# Designing a minibinder for a putative Ixodes short-chain dehydrogenase

This site on a putative short-chain dehydrogenase from Ixodes ticks poses two chemical problems at once. A target strand offers backbone groups that need hydrogen-bond partners, while the helices around it mix aliphatic side chains that favor burial with charged ones that need water or a countercharge. A 63-residue minibinder has to accommodate both with one small fold. All structures and outcomes here are computed, not measured.

Target sequence: MFEHIKKVSSAPVSIVVNCAGTVAGFASIIDTTEENFDKVVRVNLKGIFLVTQEAVKAMLSGGVQQGSVVNISSLTARIGMKGLCGYVASKAGVVGFTKTVALDLAGTGIRCNAVLPGYTDTPAANRMTQQQKDDVLATIPLGRPGRPREIADVVVFLCCPESSYMTGAVIEVAGGIA

Starting binder: MDVNPILIIGDMERGKNGIVDIGGVDYNPETDEYEIKVEDVPKEEVLEVVREKTEKMIEELVI

The two are predicted to dock like this:
Amino acid sequence: MFEHIKKVSSAPVSIVVNCAGTVAGFASIIDTTEENFDKVVRVNLKGIFLVTQEAVKAMLSGGVQQGSVVNISSLTARIGMKGLCGYVASKAGVVGFTKTVALDLAGTGIRCNAVLPGYTDTPAANRMTQQQKDDVLATIPLGRPGRPREIADVVVFLCCPESSYMTGAVIEVAGGIA
Amino acid sequence: MDVNPILIIGDMERGKNGIVDIGGVDYNPETDEYEIKVEDVPKEEVLEVVREKTEKMIEELVI
Repeated sequence: MFEHIKKVSSAPVSIVVNCAGTVAGFASIIDTTEENFDKVVRVNLKGIFLVTQEAVKAMLSGGVQQGSVVNISSLTARIGMKGLCGYVASKAGVVGFTKTVALDLAGTGIRCNAVLPGYTDTPAANRMTQQQKDDVLATIPLGRPGRPREIADVVVFLCCPESSYMTGAVIEVAGGIA
Repeated sequence: MDVNPILIIGDMERGKNGIVDIGGVDYNPETDEYEIKVEDVPKEEVLEVVREKTEKMIEELVI
């Protein structure tokens, strides 16, 4: 994996955005299969570990002085979501992983932060009934879904020197959902 | 702030054609190799590329 990165780029990577986020369907705790649980954890959590480990090794060996790792978690990591135990567990694990990696990298110039999106306006959200949309919107103090660009802008900020004192941070971008 | 190549990893495709998706790392069981897609981006364009690619991935990831 480390040598594979060297093959496809002549310079060390300095920004990593981990956006892994599969949901293996909705099922209650009684009905969730071990197979689906393992798949979600592998993609959403182990995948972030594998990428982050390889990328950080490349940053350090390449002499990167200012690196940024941004992990996309979910607001559900804090509040839960009915029917998504594997997804929620994996996204909560990303928060703990982010904090530990930030501590491990202290003094290297590499920062590691997590962003927790809430309800976001996407093509998948268009499959919700009007009642489902109304119920979710009632939980959002800003009264609307977030836009994907609004999440991306926070990610960009975490990659800029203006956020230089932020590492191990857990940043909710969820319109005020409590 | 001059930032060179970036690596943005997302869940693009899962398990298709024998490829195992591990958080945006493609595993090829025929070659036992992992593929991480790294993009070389001019320093002055890095943050806008990060913004655009992250926005696209967020659109794809949220239910």

In the starting model, the binder's first strand pairs with target Ile15, Val17 and Cys19, and its helix lies along the target helix bearing Pro148 to Val156. Each step mutates the incumbent, the best binder so far.

## 1. Leu47→Ile/Ile63→Leu

Leu47, in the binder's helix, rests against target Val156 and Cys160, while the binder's terminal Ile63 grazes target Phe26 and Leu84. The pair is predicted to be harmless, but brings no gain and is not kept. In a shifted pose, Ile47 retains only target Cys160, and Leu63 meets target Val23, Met81 and Tyr87. Packing gained at the tail may offset packing lost on the helix.

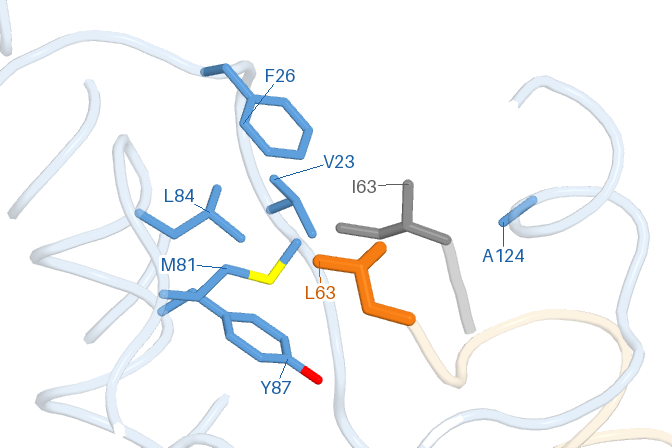
Ile63→Leu, with the old side chain gray, the new one orange, and target residues including Val23, Met81 and Tyr87 blue. Only one of the repeated predictions is pictured each time, with dashes for its possible hydrogen bonds; the description keeps to bonds found in a majority of the models.

## 2. Leu7→Gln/Leu61→Ser

Leu7, on the binder's first strand, contacts target Val13 and Val16 and pairs its backbone with target Ile15 and Val17. The binder's helical Leu61 covers target Cys19 and Gly21. The variant scores level with the incumbent, which stays. The pose moves, and both polar replacements only skim the target. The contacts do not explain why this costs so little.

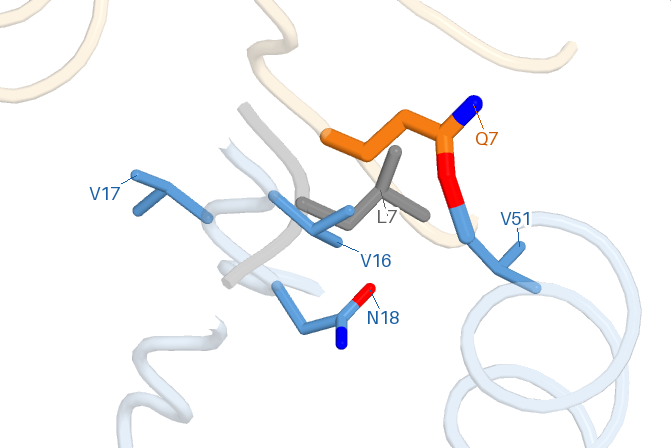
Leu7→Gln near target Val16, Val17 and Asn18, with the old binder overlaid on the new pose.

## 3. Asn4→Tyr/Asp21→Trp

Binder Asn4, on the first strand, brushes target Ser14, and Asp21, on the second, has no regular partner. The result is a tie in silico, and neither mutation is retained. The binder repositions, setting Tyr4 against target Val43 and Gly47, and Trp21 against target Ile5, Ser9 and Val13 with a hydrogen bond to that serine. Added aromatic contact evidently need not improve a design.

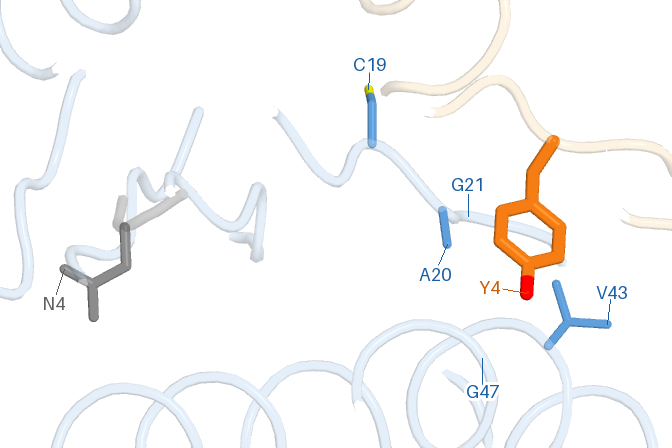
Asn4→Tyr near target Val43 and Gly47, with the old binder overlaid on the new pose.

## 4. Pro5→Lys

Pro5, in the binder's first strand, leans on target Ala11. The mutation is predicted to be harmless, and the incumbent stands. Lys5 finds no lasting contact, suggesting that the alanine contact contributes little in this arrangement.

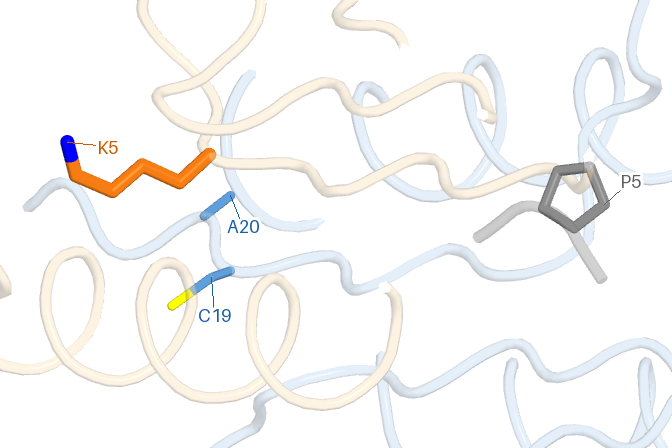
Pro5→Lys with target Cys19 and Ala20, the old binder superposed on the new pose.

## 5. Asn4→Ser/Ile36→Ser

Binder Asn4 lies at the fringe of target Ser14, and Ile36, on the binder's third strand, sits against target Met1 and Ile5. This variant scores about the same as the incumbent and is set aside. Ser4 remains marginal, while Ser36 touches target Val8. Neither original side chain seems essential here.

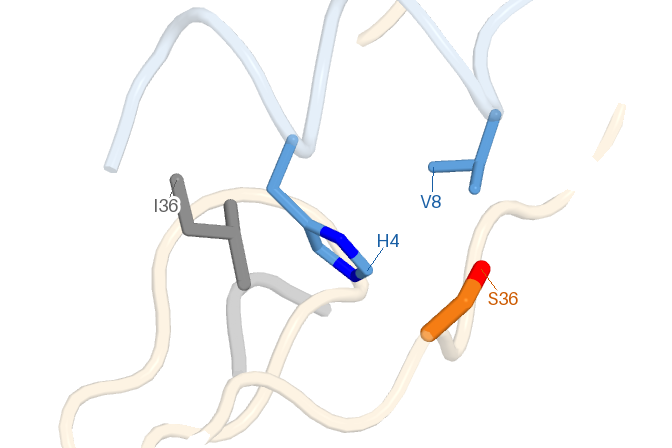
Ile36→Ser with target His4 and Val8, the old binder superposed on the new pose.

## 6. Pro29→Val

Pro29 occupies a binder loop without consistent target contact. The predicted effect is neutral, so the starting design remains the incumbent. The pose changes, but Val29 also lacks a partner, which probably explains the indifference.

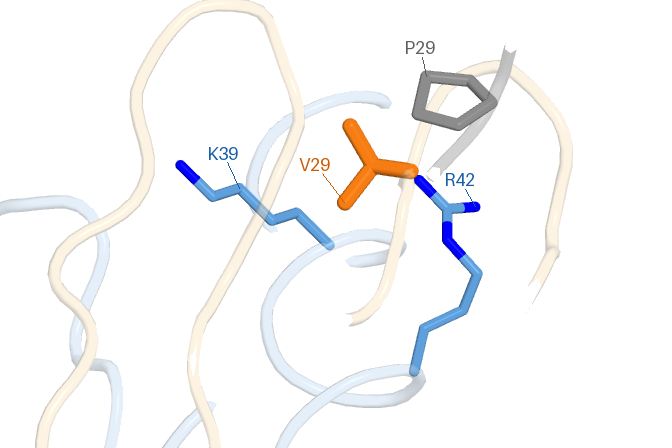
Pro29→Val with target Lys39 and Arg42, the old binder superposed on the new pose.

## 7. Ile58→Lys

Ile58 projects from the binder's helix among target Ile72, Pro148 and Ile151. Lysine underperforms in silico and is dropped. No reliable pose emerges, so its contacts cannot be read. A likely cause is the cost of placing a charge among nonpolar side chains.

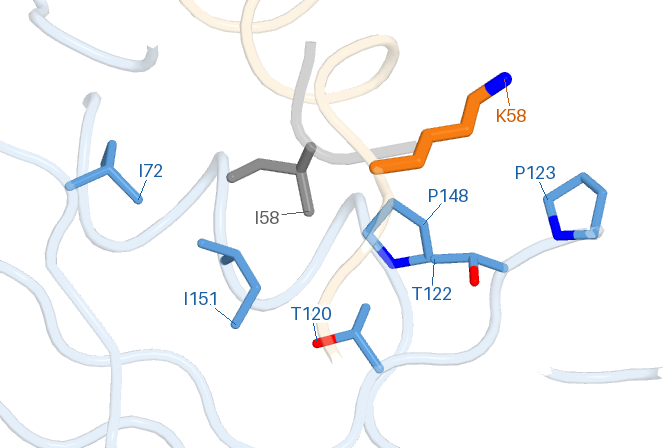
Ile58→Lys with target residues including Ile72, Pro148 and Ile151.

## 8. Asn4→Gln/Met12→Lys/Tyr27→Trp

Binder Asn4 only just reaches target Ser14, while the binder's loop residue Met12 and second-strand Tyr27 make no persistent contact. The triple mutant outperforms the incumbent in silico and replaces it.

Gln4, longer by a methylene, now lies against target Ser14 and hydrogen-bonds to it. Trp27 reaches target Arg42 and Val43, and Lys12 stays off the interface. Binder Asp11 also gains contact with target Ala20 and a hydrogen bond to the backbone of target Thr22. Greater reach at positions 4 and 27 is a plausible explanation, though no mutation is isolated.

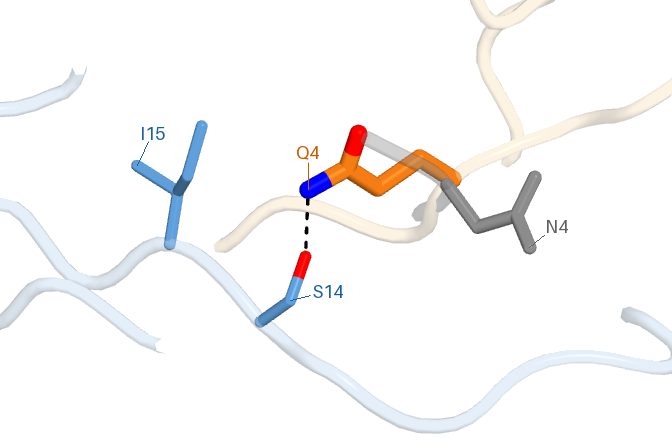
Asn4→Gln beside target Ser14 and Ile15.

## 9. Pro29→Val/Val50→Gln

Binder Pro29 still has no settled partner, and Val50, in the binder's helix, touches target Ile15 and Val156. Together the mutations are predicted to be helpful, and both are carried forward.

The binder settles differently, with Val29 against target Arg42, Val43 and Gly47, and Gln50 keeping target Val156. Binder Gln4 leaves target Ser14 for Asn18 and Ala20, and binder Asp2 forms a salt bridge with target Lys39. Valine at position 29 made no difference in step 6, so any benefit from it probably depends on Gln50 or the mutations of step 8.

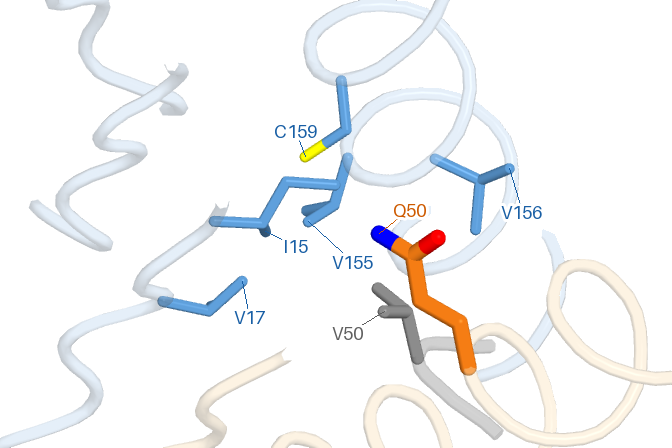
Val50→Gln with target residues including Ile15 and Val156.

## 10. Glu30→Lys/Glu52→Ile

The binder's loop residue Glu30 lies against target Lys39, and its helical Glu52 lightly touches target Arg149. The variant scores far below the incumbent and is discarded. Its placement is too uncertain to assign contacts. Both mutations remove negative charge near basic target residues, and one adds a positive charge, so poorer electrostatics is a reasonable guess. Their shares cannot be separated.

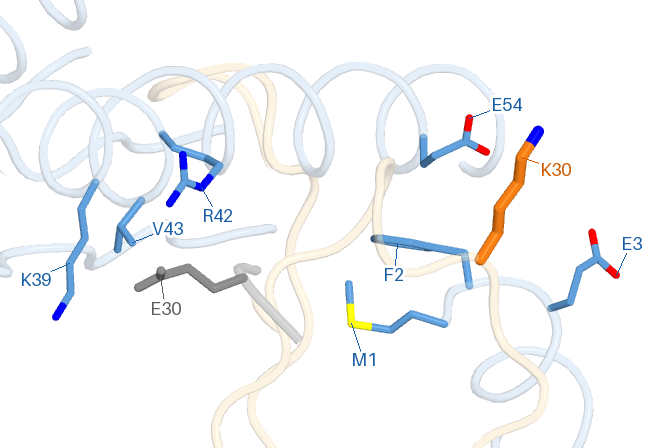
Glu30→Lys near target Lys39, Arg42 and Val43, with the variant overlaid on the earlier design's pose.

## 11. Pro5→Lys

Binder Pro5 now rests on target Cys19 and shares a backbone hydrogen bond with it. The lysine variant scores above the incumbent and takes its place.

Lys5 keeps the backbone bond and forms no salt bridge. Binder Gln4 gains target Ile48 while losing its bond to Asn18, and binder Ile63 reaches target Ala124. The same mutation was neutral in step 4, when the incumbent's position 5 was not paired with the target. Proline fits regular strands poorly, so its removal may matter more once that position joins the pairing.

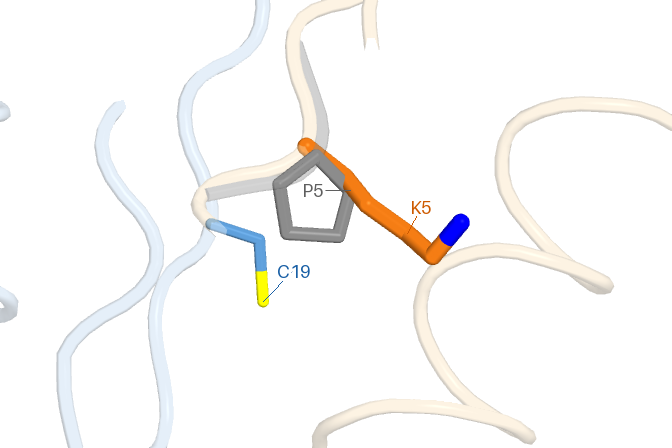
Pro5→Lys beside target Cys19.

## 12. Ile58→Phe

Binder Ile58 still nestles among target Ile72, Pro148 and Ile151. Phenylalanine is predicted to be very harmful, and isoleucine stays. The ring touches target Cys19, Ile72, Ile151 and Ala152, but neither it nor binder Glu59 holds target Pro148. Farther away, binder Val29 and Glu30 lose target Val43. Taken with step 7, this suggests a pocket that selects for shape as well as hydrophobicity.

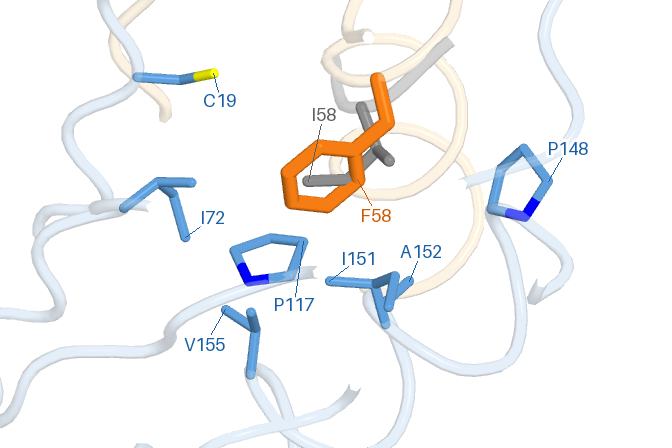
Ile58→Phe among target residues including Cys19, Ile72, Pro148 and Ile151.

## 13. Gln4→Asn/Lys5→Pro/Gln50→Val

These mutations restore starting residues. Binder Gln4 contacts target Ala20, Gly47 and Ile48, hydrogen-bonding to the last one's backbone. Binder Lys5 pairs with target Cys19, and Gln50 touches target Val156. The reversion underperforms by a wide margin in silico and is rejected.

In the altered pose, Asn4 moves to target Val43, Pro5 scarcely reaches target Cys19, and Val50 regains target Ile15. Binder Ile8 loses target Phe2 and Ile5, and binder Ile9 loses its backbone pairing with target Ser14. Disruption along the first strand is the likely cost, although no single mutation can be blamed.

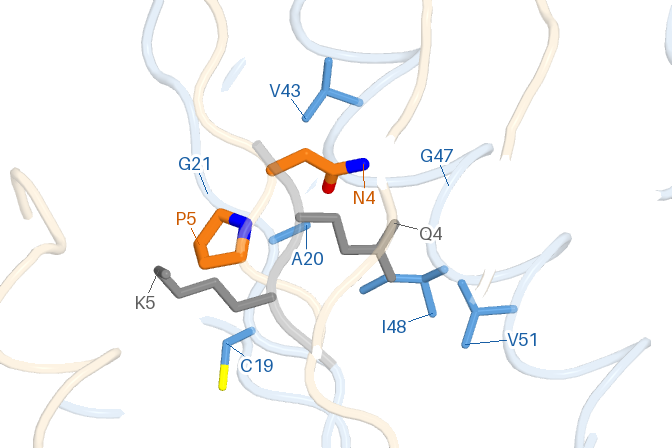
Gln4→Asn/Lys5→Pro with target residues including Cys19, Ala20, Val43 and Ile48.

## 14. Gly15→Ser/Gly23→Phe

Gly15, in a binder loop, grazes target Ala11, and Gly23, on the binder's second strand, has no stable contact. The pair is predicted to be helpful and gives a new incumbent. Phe23 lies across target Ile5, Val8 and Ser9, while Ser15 has no regular partner. Some contacts lapse, including the packing of binder Leu7 against target Val17. The ring plausibly covers helix surface that glycine could not, though serine may also contribute through the loop's conformation.

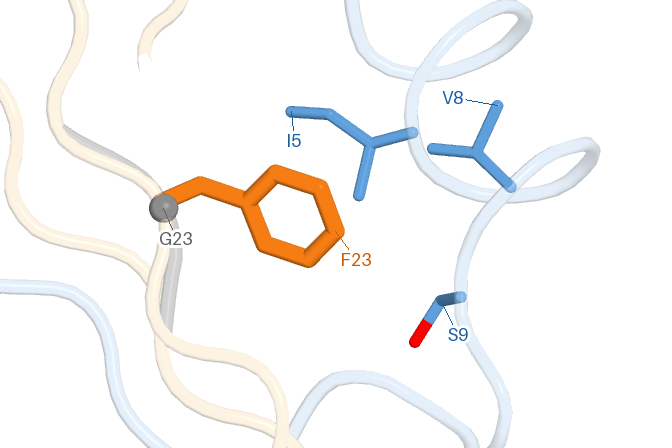
Gly23→Phe beside target Ile5, Val8 and Ser9.

## 15. Val29→Gln/Leu61→His

Binder Val29 sits against target Arg42, Val43 and Gly47, and binder Leu61 against target Cys19. The variant scores below the incumbent and is not adopted. Gln29 retains only target Val43, adding a hydrogen bond to its backbone, while His61 still touches target Cys19. Binder Gln4 switches its hydrogen bond from target Ile48 to Asn18. Reduced packing at position 29 may be responsible, since position 61 tolerated serine in step 2, but that was in another pose.

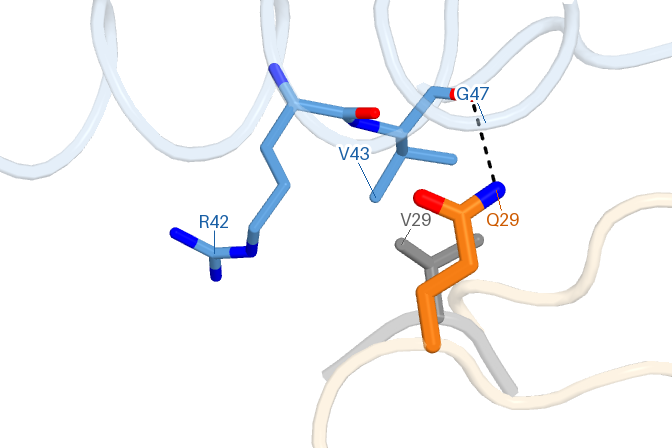
Val29→Gln beside target Arg42, Val43 and Gly47.

## What this target wants from a binder

The best design comes from step 14 and scores far above the start, with a confidently predicted interface. It carries Asn4→Gln/Pro5→Lys/Met12→Lys/Gly15→Ser/Gly23→Phe/Tyr27→Trp/Pro29→Val/Val50→Gln.

Final binder: MDVQKILIIGDKERSKNGIVDIFGVDWNVETDEYEIKVEDVPKEEVLEVQREKTEKMIEELVI

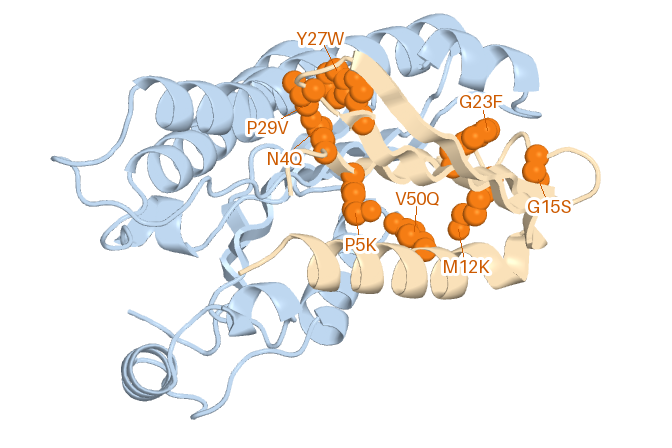
The whole final complex, with the target pale blue, the binder pale orange, and side chains that differ from the start as orange spheres.

The predictions favor a binder strand, spanning positions 5 to 11, that pairs with the target backbone from Cys19 back to Pro12, a different register from the starting one. In this register lysine suits position 5 better than proline, probably for its backbone, and glutamine at position 4 reaches the backbone of target Ile48.

Beside that strand, the favored design covers target helices with nonpolar side chains: Phe23 on target Ile5 and Val8, Trp27 on target Met1, Gly47, Leu50 and Val51, and Val29 on target Val43. These residues, like Gln4 and Gln50, arrived with other mutations, so their individual worth is uncertain.

On the binder's helix, the clearest preference is at position 58, where aliphatic isoleucine fits target Ile72, Pro148 and Ile151. Complementary charges complete the model, with binder Asp2, Glu30 and Arg51 pairing with target Lys39, Arg42 and Asp153, respectively.

The predictions argue against lysine or a bulky ring at position 58, against replacing the acids at 30 and 52 together, against the polar pair tried at 29 and 61, and against jointly reverting 4, 5 and 50. They also suggest revisiting neutral mutations after the pose changes, because the same position may then face a different part of the target.